Mutating an antibody Fv against Sulfobacillus glutamate decarboxylase

The target was glutamate decarboxylase from Sulfobacillus, possibly a single domain of it: MWTVVYIAPTKAIAERVQALLEQESFLVTLKIVELDENDRGTIEVQVPEGEAEEATELIAEHLGRLR

The starting antibody, with each chain numbered sequentially, was: VH: QVQLQQSGAELVRPGTSVKMSCKAAGYTFTNYIMGWIKQRPGHGLEWIGDIVLVFDIINYNEKFKVKATLTADTSSVTAYMQLSSLTSEDSAIYYCTRTRKWALDYWGQGTLVTVSA VL: DIVMTQSPSSLAMSVGQKVTLSCKSSQSLLNSKRGKNLLAWYQQKPGQSPKMLVYFASTRHSGVPDRFIGSGSGTDFTLTISSVQAEDLADYFCQQNYALPLTFGAGTKLELK

Co-folded model of the target and the binder:
Amino acid sequence: MWTVVYIAPTKAIAERVQALLEQESFLVTLKIVELDENDRGTIEVQVPEGEAEEATELIAEHLGRLR
Amino acid sequence: QVQLQQSGAELVRPGTSVKMSCKAAGYTFTNYIMGWIKQRPGHGLEWIGDIVLVFDIINYNEKFKVKATLTADTSSVTAYMQLSSLTSEDSAIYYCTRTRKWALDYWGQGTLVTVSA
Amino acid sequence: DIVMTQSPSSLAMSVGQKVTLSCKSSQSLLNSKRGKNLLAWYQQKPGQSPKMLVYFASTRHSGVPDRFIGSGSGTDFTLTISSVQAEDLADYFCQQNYALPLTFGAGTKLELK
């Protein structure tokens, strides 16, 4: 069962978050909910449910710097 | 295997600018936060700011917001810091650092900046 | 800004002795959502850049000898060196990553007798 751990506003950010998680051996699936011709929209970054807490912790290290 | 190689020492005049580099190797550059630290004798360690490369977000310590400009070039795997309007207070060793697990797990060797009239 | 206070400022010890370094923060560093204290310890040997010893207050970084023991929670933290070695001559800094700006303690200088 796949769980959403981040919702990206662009395909580029989704792919960077995917690369970040895959470096730590998470299985990652991107689900494109909506995407315009400039690759902006809503992309879900998903991991298996059993990995979701650890994946969220990894993302949050970087999110703690967002303004 | 992780390496942060900083540019060489700088001897510069007051009122000028300096730009230093930090070349990363041995890891995926965009997966980490790249930070900068100032060290002066008697003043300890001061965090200048960082770049969150996953999101291209730059954070500055308010103390350094006018003094320092942080950039990065992913194609050359290099982070940069420019210090402007140099004074003797800017004479220090400057380190680049990588963040993982909410800590600075690797440090460059440091760039010595000496501002001399 | 979170103020980090280290004590003592300097300390002289003989090889084999136990040493305890104190670090206190002006507010809790406990991230309640994760149950982790966002506190790290660094070692800086003369003429070298700092190296990470401990993160999350008590987790030893890879390759750090077992004699380095971080402990504490909330606002009170310690770094213990269970049996000091000659190569442990250095400055030791604590640092919080709980809030921006990141801040460091003033350091403890460890000298050998």

All structures and binding effects described here were computed predictions, not measurements.

The first design combined heavy-chain Y32W and I33Y with light-chain L100Y. In CDR-H1, Y32 had hydrogen-bonded to and rested against the target's Q23, while I33 lay against H62 and R65. L100, in CDR-L3, also touched R65. The result was a large predicted loss, and the starting antibody remained the baseline. The complex could not be modelled reliably. Three larger side chains may have crowded the interface, though none could be blamed individually.

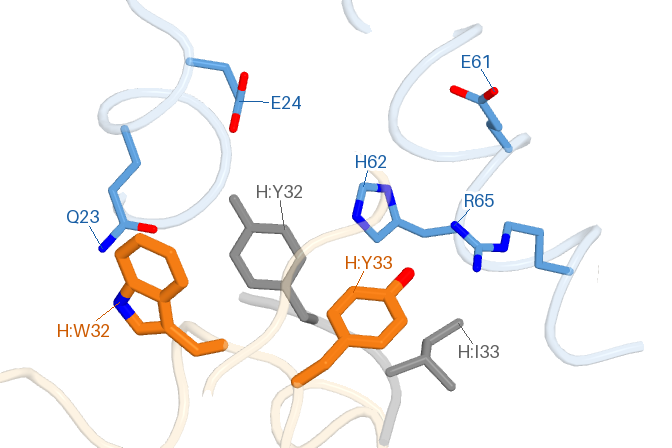
Heavy-chain I33Y and Y32W near Q23, E24, E61, H62 and R65, with old side chains in gray, new ones in orange and target residues in blue. Dashes in these pictures mark polar contacts in a single prediction; the text counts only contacts that most of the models share.

Heavy-chain L53N was then paired with light-chain N97M. L53, in CDR-H2, had used its backbone to hydrogen-bond with the target's R16, and N97, in CDR-L3, had hydrogen-bonded to R65. The pair was predicted to weaken binding and was dropped. No trustworthy binding position emerged. Methionine cannot reproduce asparagine's hydrogen bonding, which might have contributed.

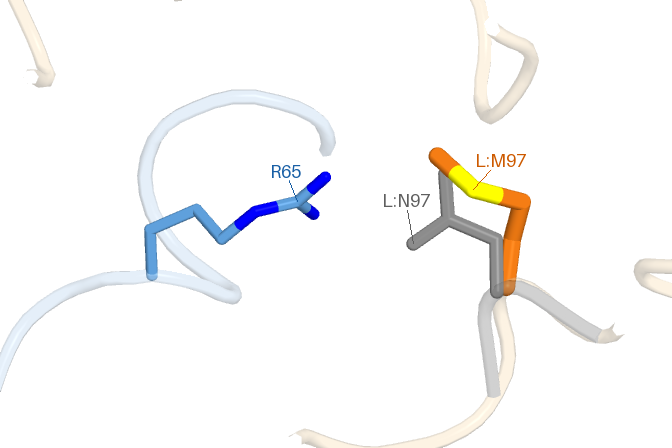
Light-chain N97M near the target's R65, with the variant laid onto the earlier design's pose.

Next came heavy-chain V52A and R100Y. V52, in CDR-H2, had sat against the target's H62 and R65. R100, in CDR-H3, had formed a salt bridge with E24 and a backbone hydrogen bond to E61. This design gave a large predicted gain and became the baseline. A52 touched only H62, and Y100 hydrogen-bonded to E24. Heavy-chain V54 now reached V17 and L20, and heavy-chain I33 traded R65 for E61, while a few other contacts lapsed. The loops may have settled more snugly against the target's helices, but the credit belonged to the two mutations jointly.

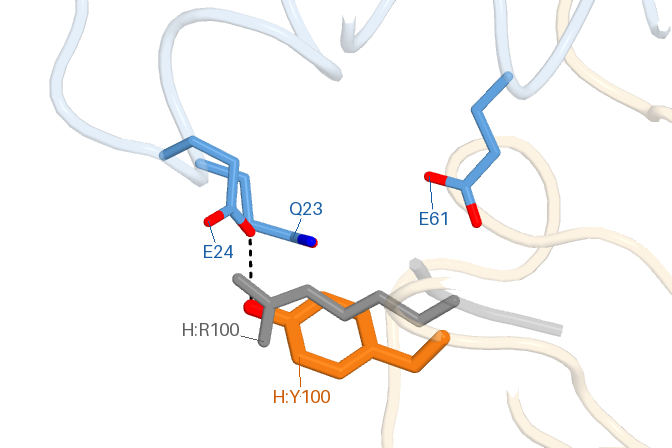
Heavy-chain R100Y with the target's Q23, E24 and E61.

Heavy-chain A52V and L53V restored one valine and added another. A52 had touched the target's H62, and the backbone of L53 had bonded to R16. The pair was expected to hurt badly and was not kept. Its placement on the target was too uncertain to interpret. Since the starting antibody had accommodated V52, any poor fit probably also involved V53 or the neighbouring Y100.

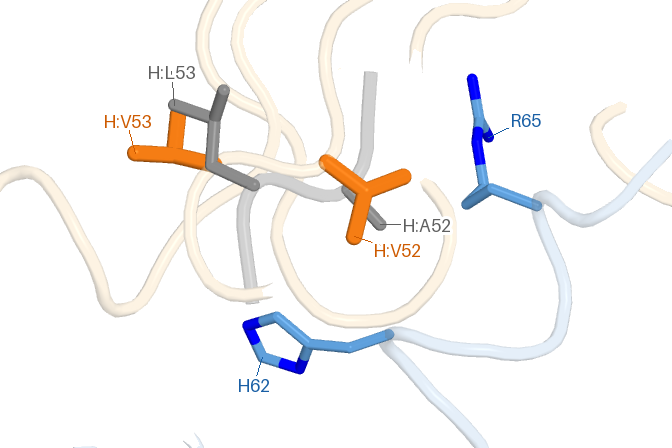
Heavy-chain A52V and L53V near the target's H62 and R65.

Light-chain L100K altered a leucine that, in this baseline, only grazed the target's terminal R67. Predicted binding was essentially unchanged, so the leucine stayed. The lysine merely brushed G64. Light-chain L38 picked up R67, while heavy-chain K101 lost its backbone bond to E61. Light-chain position 100 seemed too peripheral here for the added charge to matter much.

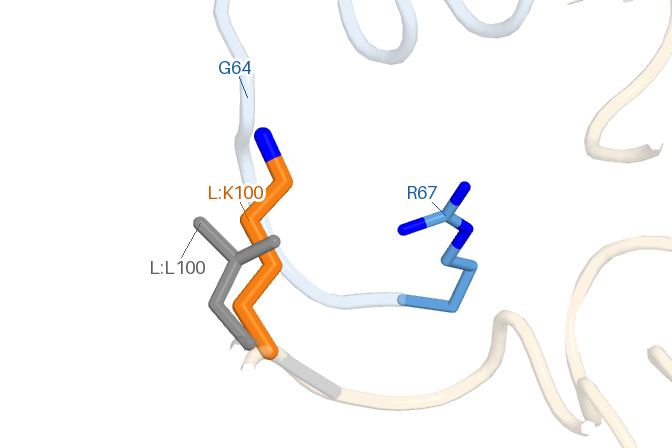
Light-chain L100K beside the target's G64 and R67.

Light-chain N97D put a negative charge where the asparagine had hydrogen-bonded to the target's R67 through both backbone and side chain. It was predicted to weaken binding and was set aside. D97 did form a salt bridge with R65, and light-chain L100 also met that arginine, but the bonds to R67 were gone. The new charge pair apparently did not repay their loss, perhaps because a carboxylate is costly to take out of water.

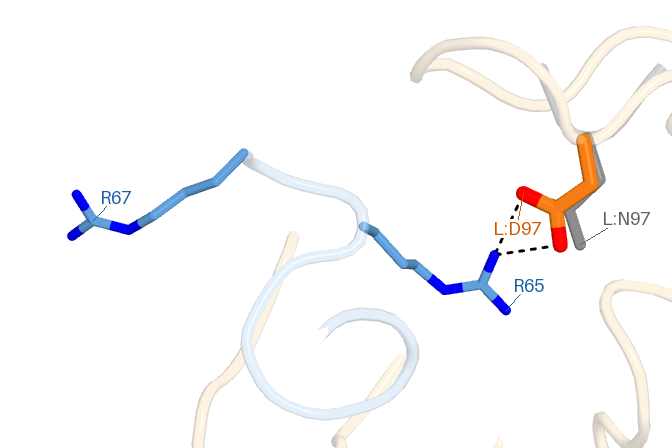
Light-chain N97D with the target's R65 and R67.

In CDR-H1, heavy-chain N31S shortened a residue that had lain against the target's L20 and Q23 and hydrogen-bonded to Q23. A predicted loss followed, and N31 was retained. Serine still touched L20 but no longer engaged Q23, suggesting that the amide's reach was needed to meet that glutamine.

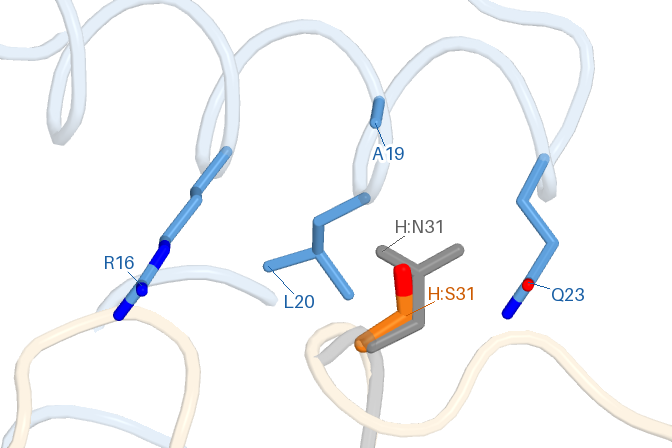
Heavy-chain N31S beside the target's R16, A19, L20 and Q23.

Heavy-chain D56E lengthened the CDR-H2 acid that formed a salt bridge with the target's R16. It was expected neither to help nor to hurt, and the baseline stood. Glutamate kept the bridge, although one between light-chain R34 and E57 disappeared. The flexible R16 could presumably accommodate either length of acid.

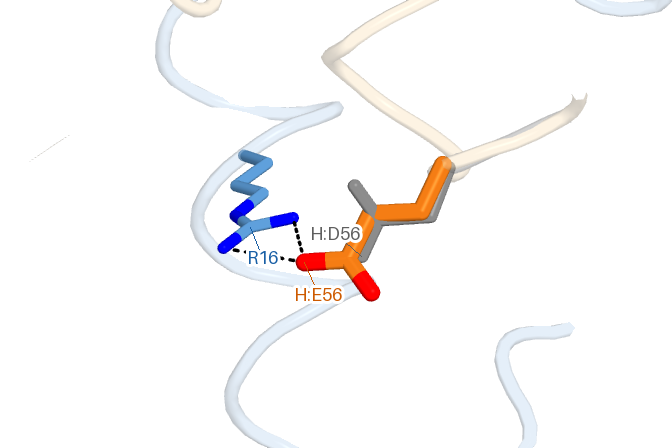
Heavy-chain D56E and the target's R16.

Heavy-chain F55L replaced the CDR-H2 ring that nestled among the target's Y6, I13, V17, I59, H62 and L63, a largely hydrophobic pocket formed by a strand, two helices and the start of the tail. The mutation was predicted to weaken binding and was rejected. Leucine kept Y6, H62 and L63 but lost I13, V17 and I59. Being hydrophobic was apparently not enough, and the pocket seemed to need the ring's size and shape.

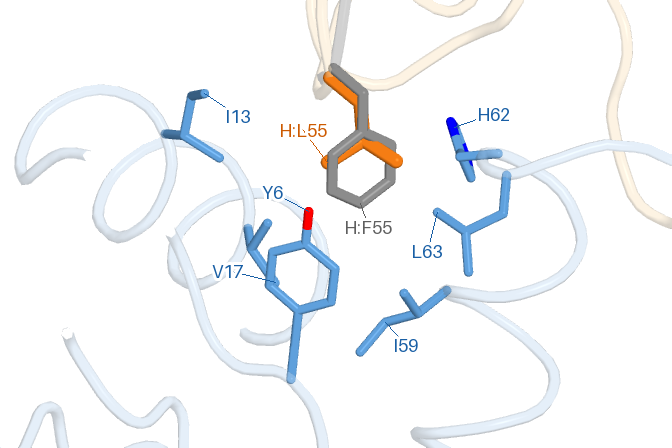
Heavy-chain F55L among the target's Y6, I13, V17, I59, H62 and L63.

Another design joined heavy-chain L53R and F55L with light-chain Y98M. L53 had made its backbone bond to the target's R16, F55 had filled the pocket, and Y98, in CDR-L3, had leaned on R67. The predicted loss was large, and all three were discarded. R53 kept the backbone bond but brought a positive charge close to R16. L55 reached only Y6 and L63, M98 scarcely met L66, and heavy-chain Y100 lost its bond to E24. Charge repulsion and a loosened hold on the tail plausibly compounded the underfilled pocket.

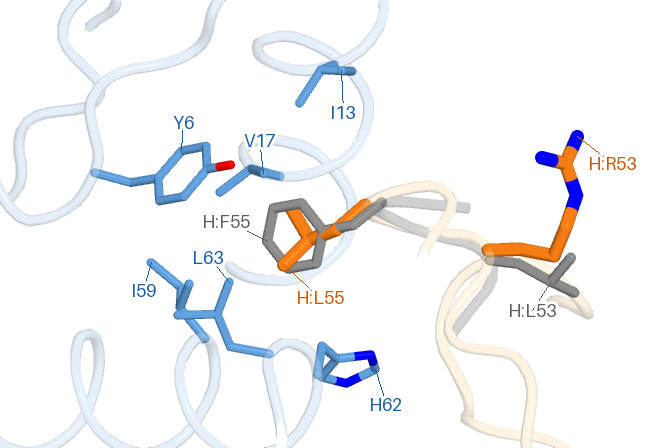
Heavy-chain F55L and L53R, shown with the target's Y6, I13, V17, I59, H62 and L63.

Heavy-chain I33T, F55W and W102S were tried together. I33 had rested on the target's E61 and H62, F55 had occupied the pocket, and W102, in CDR-H3, had lain against E61 and bonded to it through its backbone. The combination was expected to hurt severely and went no further. No dependable complex was obtained. Shrinking two contact residues while enlarging the one in the pocket offered several ways to spoil the fit, so tryptophan at heavy-chain 55 could not be judged separately.

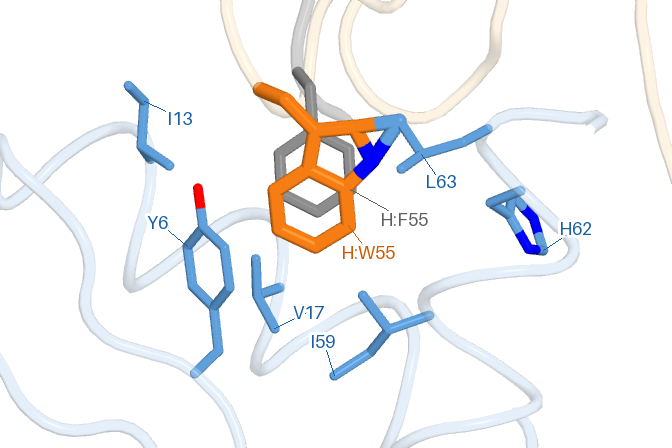
Heavy-chain F55W with the target's Y6, I13, V17, I59, H62 and L63.

The next design carried heavy-chain N31M, K101G and W102H. N31 had engaged the target's L20 and Q23, while K101 and W102 had both made backbone hydrogen bonds to E61, with W102 also pressing against it. These mutations were predicted to weaken binding greatly, leaving the baseline in place. The antibody could not be positioned with confidence. Losing the amide that met Q23, or loosening CDR-H3 with a glycine and a smaller ring, could have been responsible.

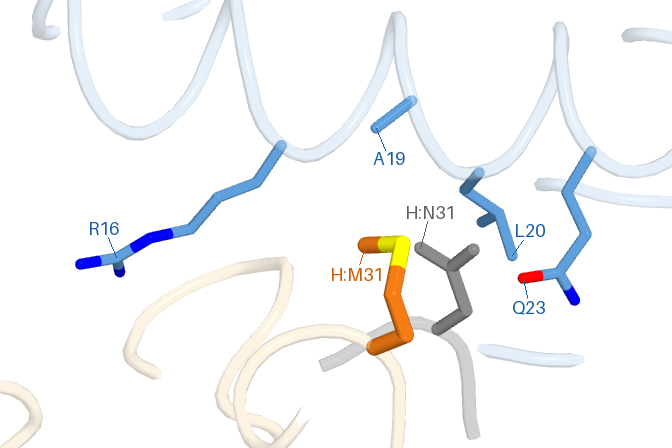
Heavy-chain N31M near the target's R16, A19, L20 and Q23.

In CDR-L1, light-chain N31W enlarged a residue that had made only glancing contact with the target's L66 and R67. It was predicted to strengthen binding and entered the baseline. The tryptophan spread across E57, A60 and L66, and light-chain L38 and Y98 also came against L66. A longer side chain probably allowed this loop to use surface between helix and tail that asparagine had hardly reached.

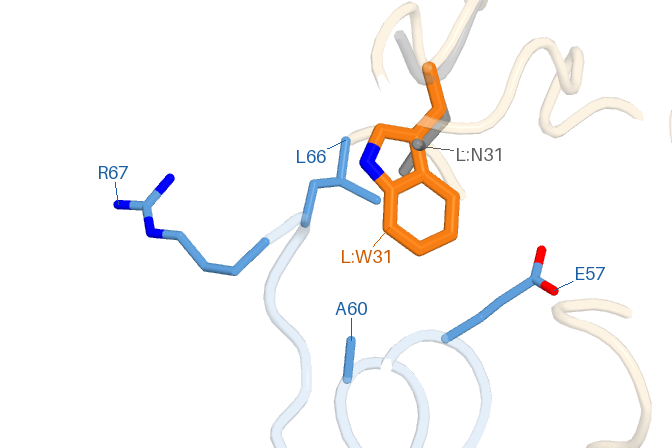
Light-chain N31W with the target's E57, A60, L66 and R67, the old binder laid onto the new pose.

Heavy-chain V54I and F55L changed adjacent CDR-H2 residues. V54 had touched the target's R16, V17, L20 and H62 and made a backbone bond to R16, next to F55 in its pocket. This brought a large predicted loss, and neither was adopted. I54 gave up V17 and the backbone bond, while L55 held only H62 and L63. The loop appeared to sit less deeply, and a new salt bridge from light-chain R34 to E53 did not compensate.

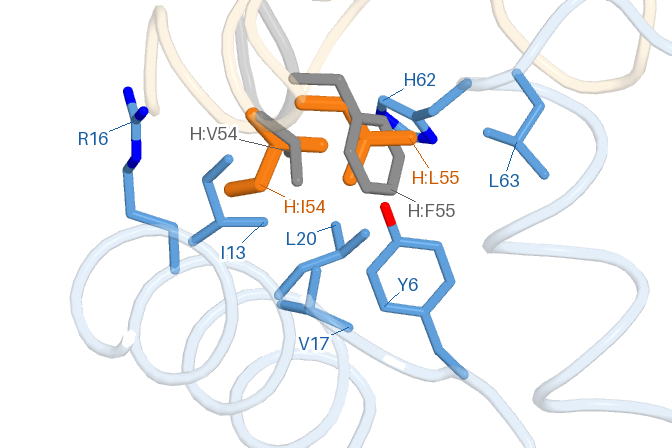
Heavy-chain F55L and V54I with the target's Y6, I13, R16, V17, L20, H62 and L63.

Heavy-chain I33N, V54L and Y100F came next. I33 had contacted the target's E61 and H62, V54 had spanned R16, V17, L20 and H62, and Y100 only skimmed E24 and E61 in this baseline. The set was expected to hurt and was not carried forward. N33 hydrogen-bonded to the backbone of L63, and F100 lay against E61 and H62. However, L54 lost L20 and H62, heavy-chain F55 lost H62, and heavy-chain K101 lost its bond to E61. Disturbed packing around H62 may have outweighed the new contacts.

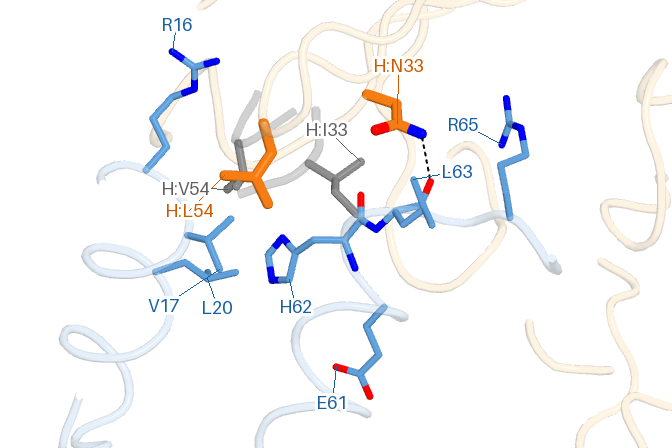
Heavy-chain V54L and I33N with the target's R16, V17, L20, E61, H62, L63 and R65.

Heavy-chain T30I was combined with light-chain W31R and R34S. T30, in CDR-H1, had had no consistent partner on the target. W31 had covered E57, A60 and L66, and R34, also in CDR-L1, had only lightly touched E53, T56, E57 and R67. The design gave a predicted gain and became the baseline. I30 lay against R16. R31 formed a salt bridge with E57 and hydrogen-bonded to the backbone of L66, despite approaching the like-charged R67, and S34 touched E57. Several hydrophobic contacts with L66 vanished, but light-chain Y98 gained a backbone bond to R67 and light-chain L102 met R65. Moving the loop's arginine to a better spot for E57 may have helped, though no mutation's share was isolated.

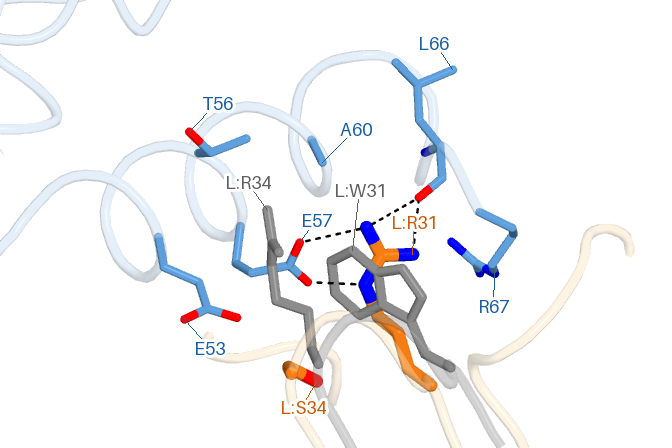
Light-chain W31R and R34S with the target's E53, T56, E57, A60, L66 and R67.

Heavy-chain D50N neutralized a CDR-H2 aspartate that had formed a salt bridge with the target's R65. The predicted effect was negligible, and D50 stayed. N50 found no stable partner. Heavy-chain W102 shifted from R65 to L66, light-chain L100 joined it there, and CDR-H3 lost some contact with E24 and E61. The bridge may have contributed little, or the rearranged contacts around the tail may have made up for it.

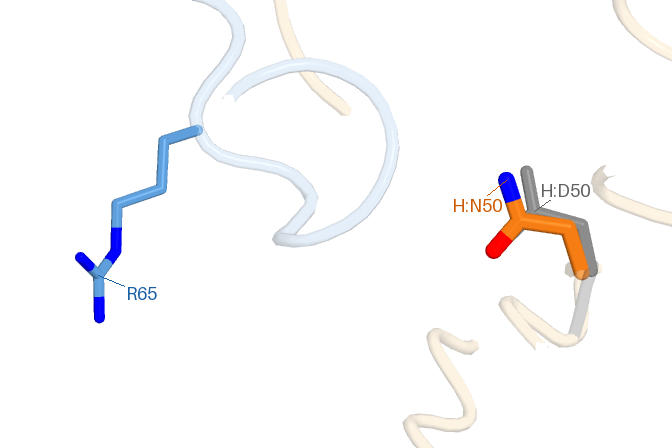
Heavy-chain D50N and the target's R65.

Heavy-chain Y32E was tried with light-chain Y98H and L102P. Y32 had rested on and hydrogen-bonded to the target's Q23. In CDR-L3, Y98 had lain against R67 and made a backbone bond to it, and L102 had touched R65. Together they were predicted to weaken binding sharply, and the baseline was kept. E32 left Q23 and just grazed H62, H98 retained only the backbone bond, and P102 made no lasting contact. Heavy-chain I30, Y100 and W102 also lost contacts. Stripping side-chain packing from both the helix and the tail probably loosened the interface as a whole.

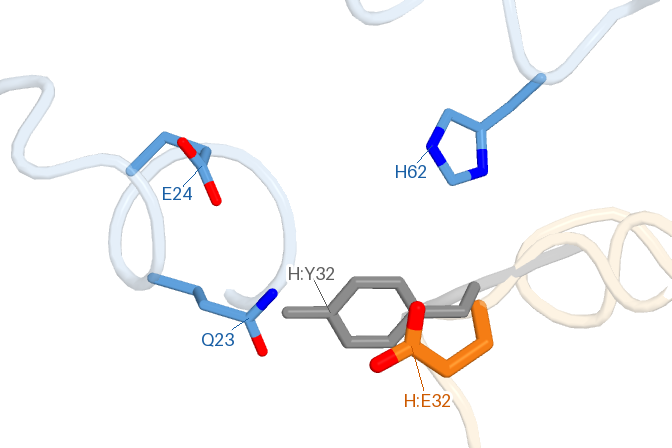
Heavy-chain Y32E near the target's Q23, E24 and H62.

The best design overall carried heavy-chain T30I, V52A and R100Y with light-chain N31R, reached by way of tryptophan, and R34S. It had a confidently modelled interface and a large predicted gain over the start. Its sequence was: VH: QVQLQQSGAELVRPGTSVKMSCKAAGYTFINYIMGWIKQRPGHGLEWIGDIALVFDIINYNEKFKVKATLTADTSSVTAYMQLSSLTSEDSAIYYCTRTYKWALDYWGQGTLVTVSA VL: DIVMTQSPSSLAMSVGQKVTLSCKSSQSLLRSKSGKNLLAWYQQKPGQSPKMLVYFASTRHSGVPDRFIGSGSGTDFTLTISSVQAEDLADYFCQQNYALPLTFGAGTKLELK

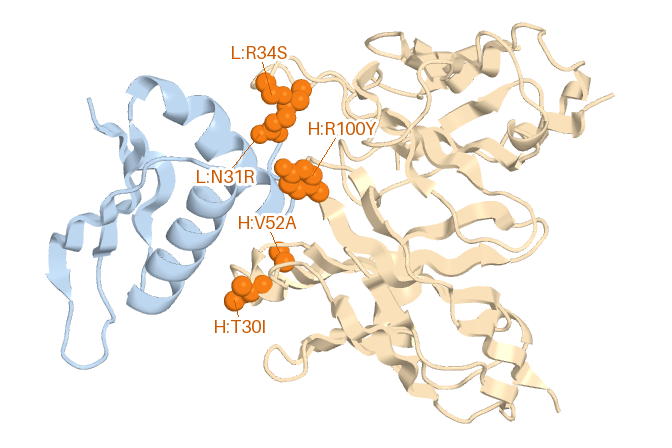
The whole final complex, with the target in pale blue, the binder in pale orange and side chains that differ from the start as orange spheres.

Taken together, the predictions favored phenylalanine at heavy-chain 55 to fill the target's pocket around Y6, I13, V17, I59, H62 and L63, flanked by small residues, alanine at 52 and valine at 54. Along the target's R16 to E24 helix, they favored heavy-chain N31 and Y32 for hydrogen bonding to Q23, with either acid at heavy-chain 56 facing R16. Heavy-chain Y100 near E24 and I30 near R16 belonged to the preferred set, though each arrived with other mutations. Heavy-chain I33, K101 and W102 held the E61 region, but were only changed in combinations.

On the light chain, the predictions favored a long side chain at 31 reaching E57 and L66, either tryptophan or, alongside S34 and heavy-chain I30, arginine. They also favored neutral N97, with Y98 beside it, against the target's arginine-bearing tail. They argued against leucine in the pocket, serine at heavy-chain 31 and, less directly, larger residues at heavy-chain 54 or positive charge beside R16. Salt bridges to R65 earned little, since adding one was a predicted loss and removing another left predicted binding about the same.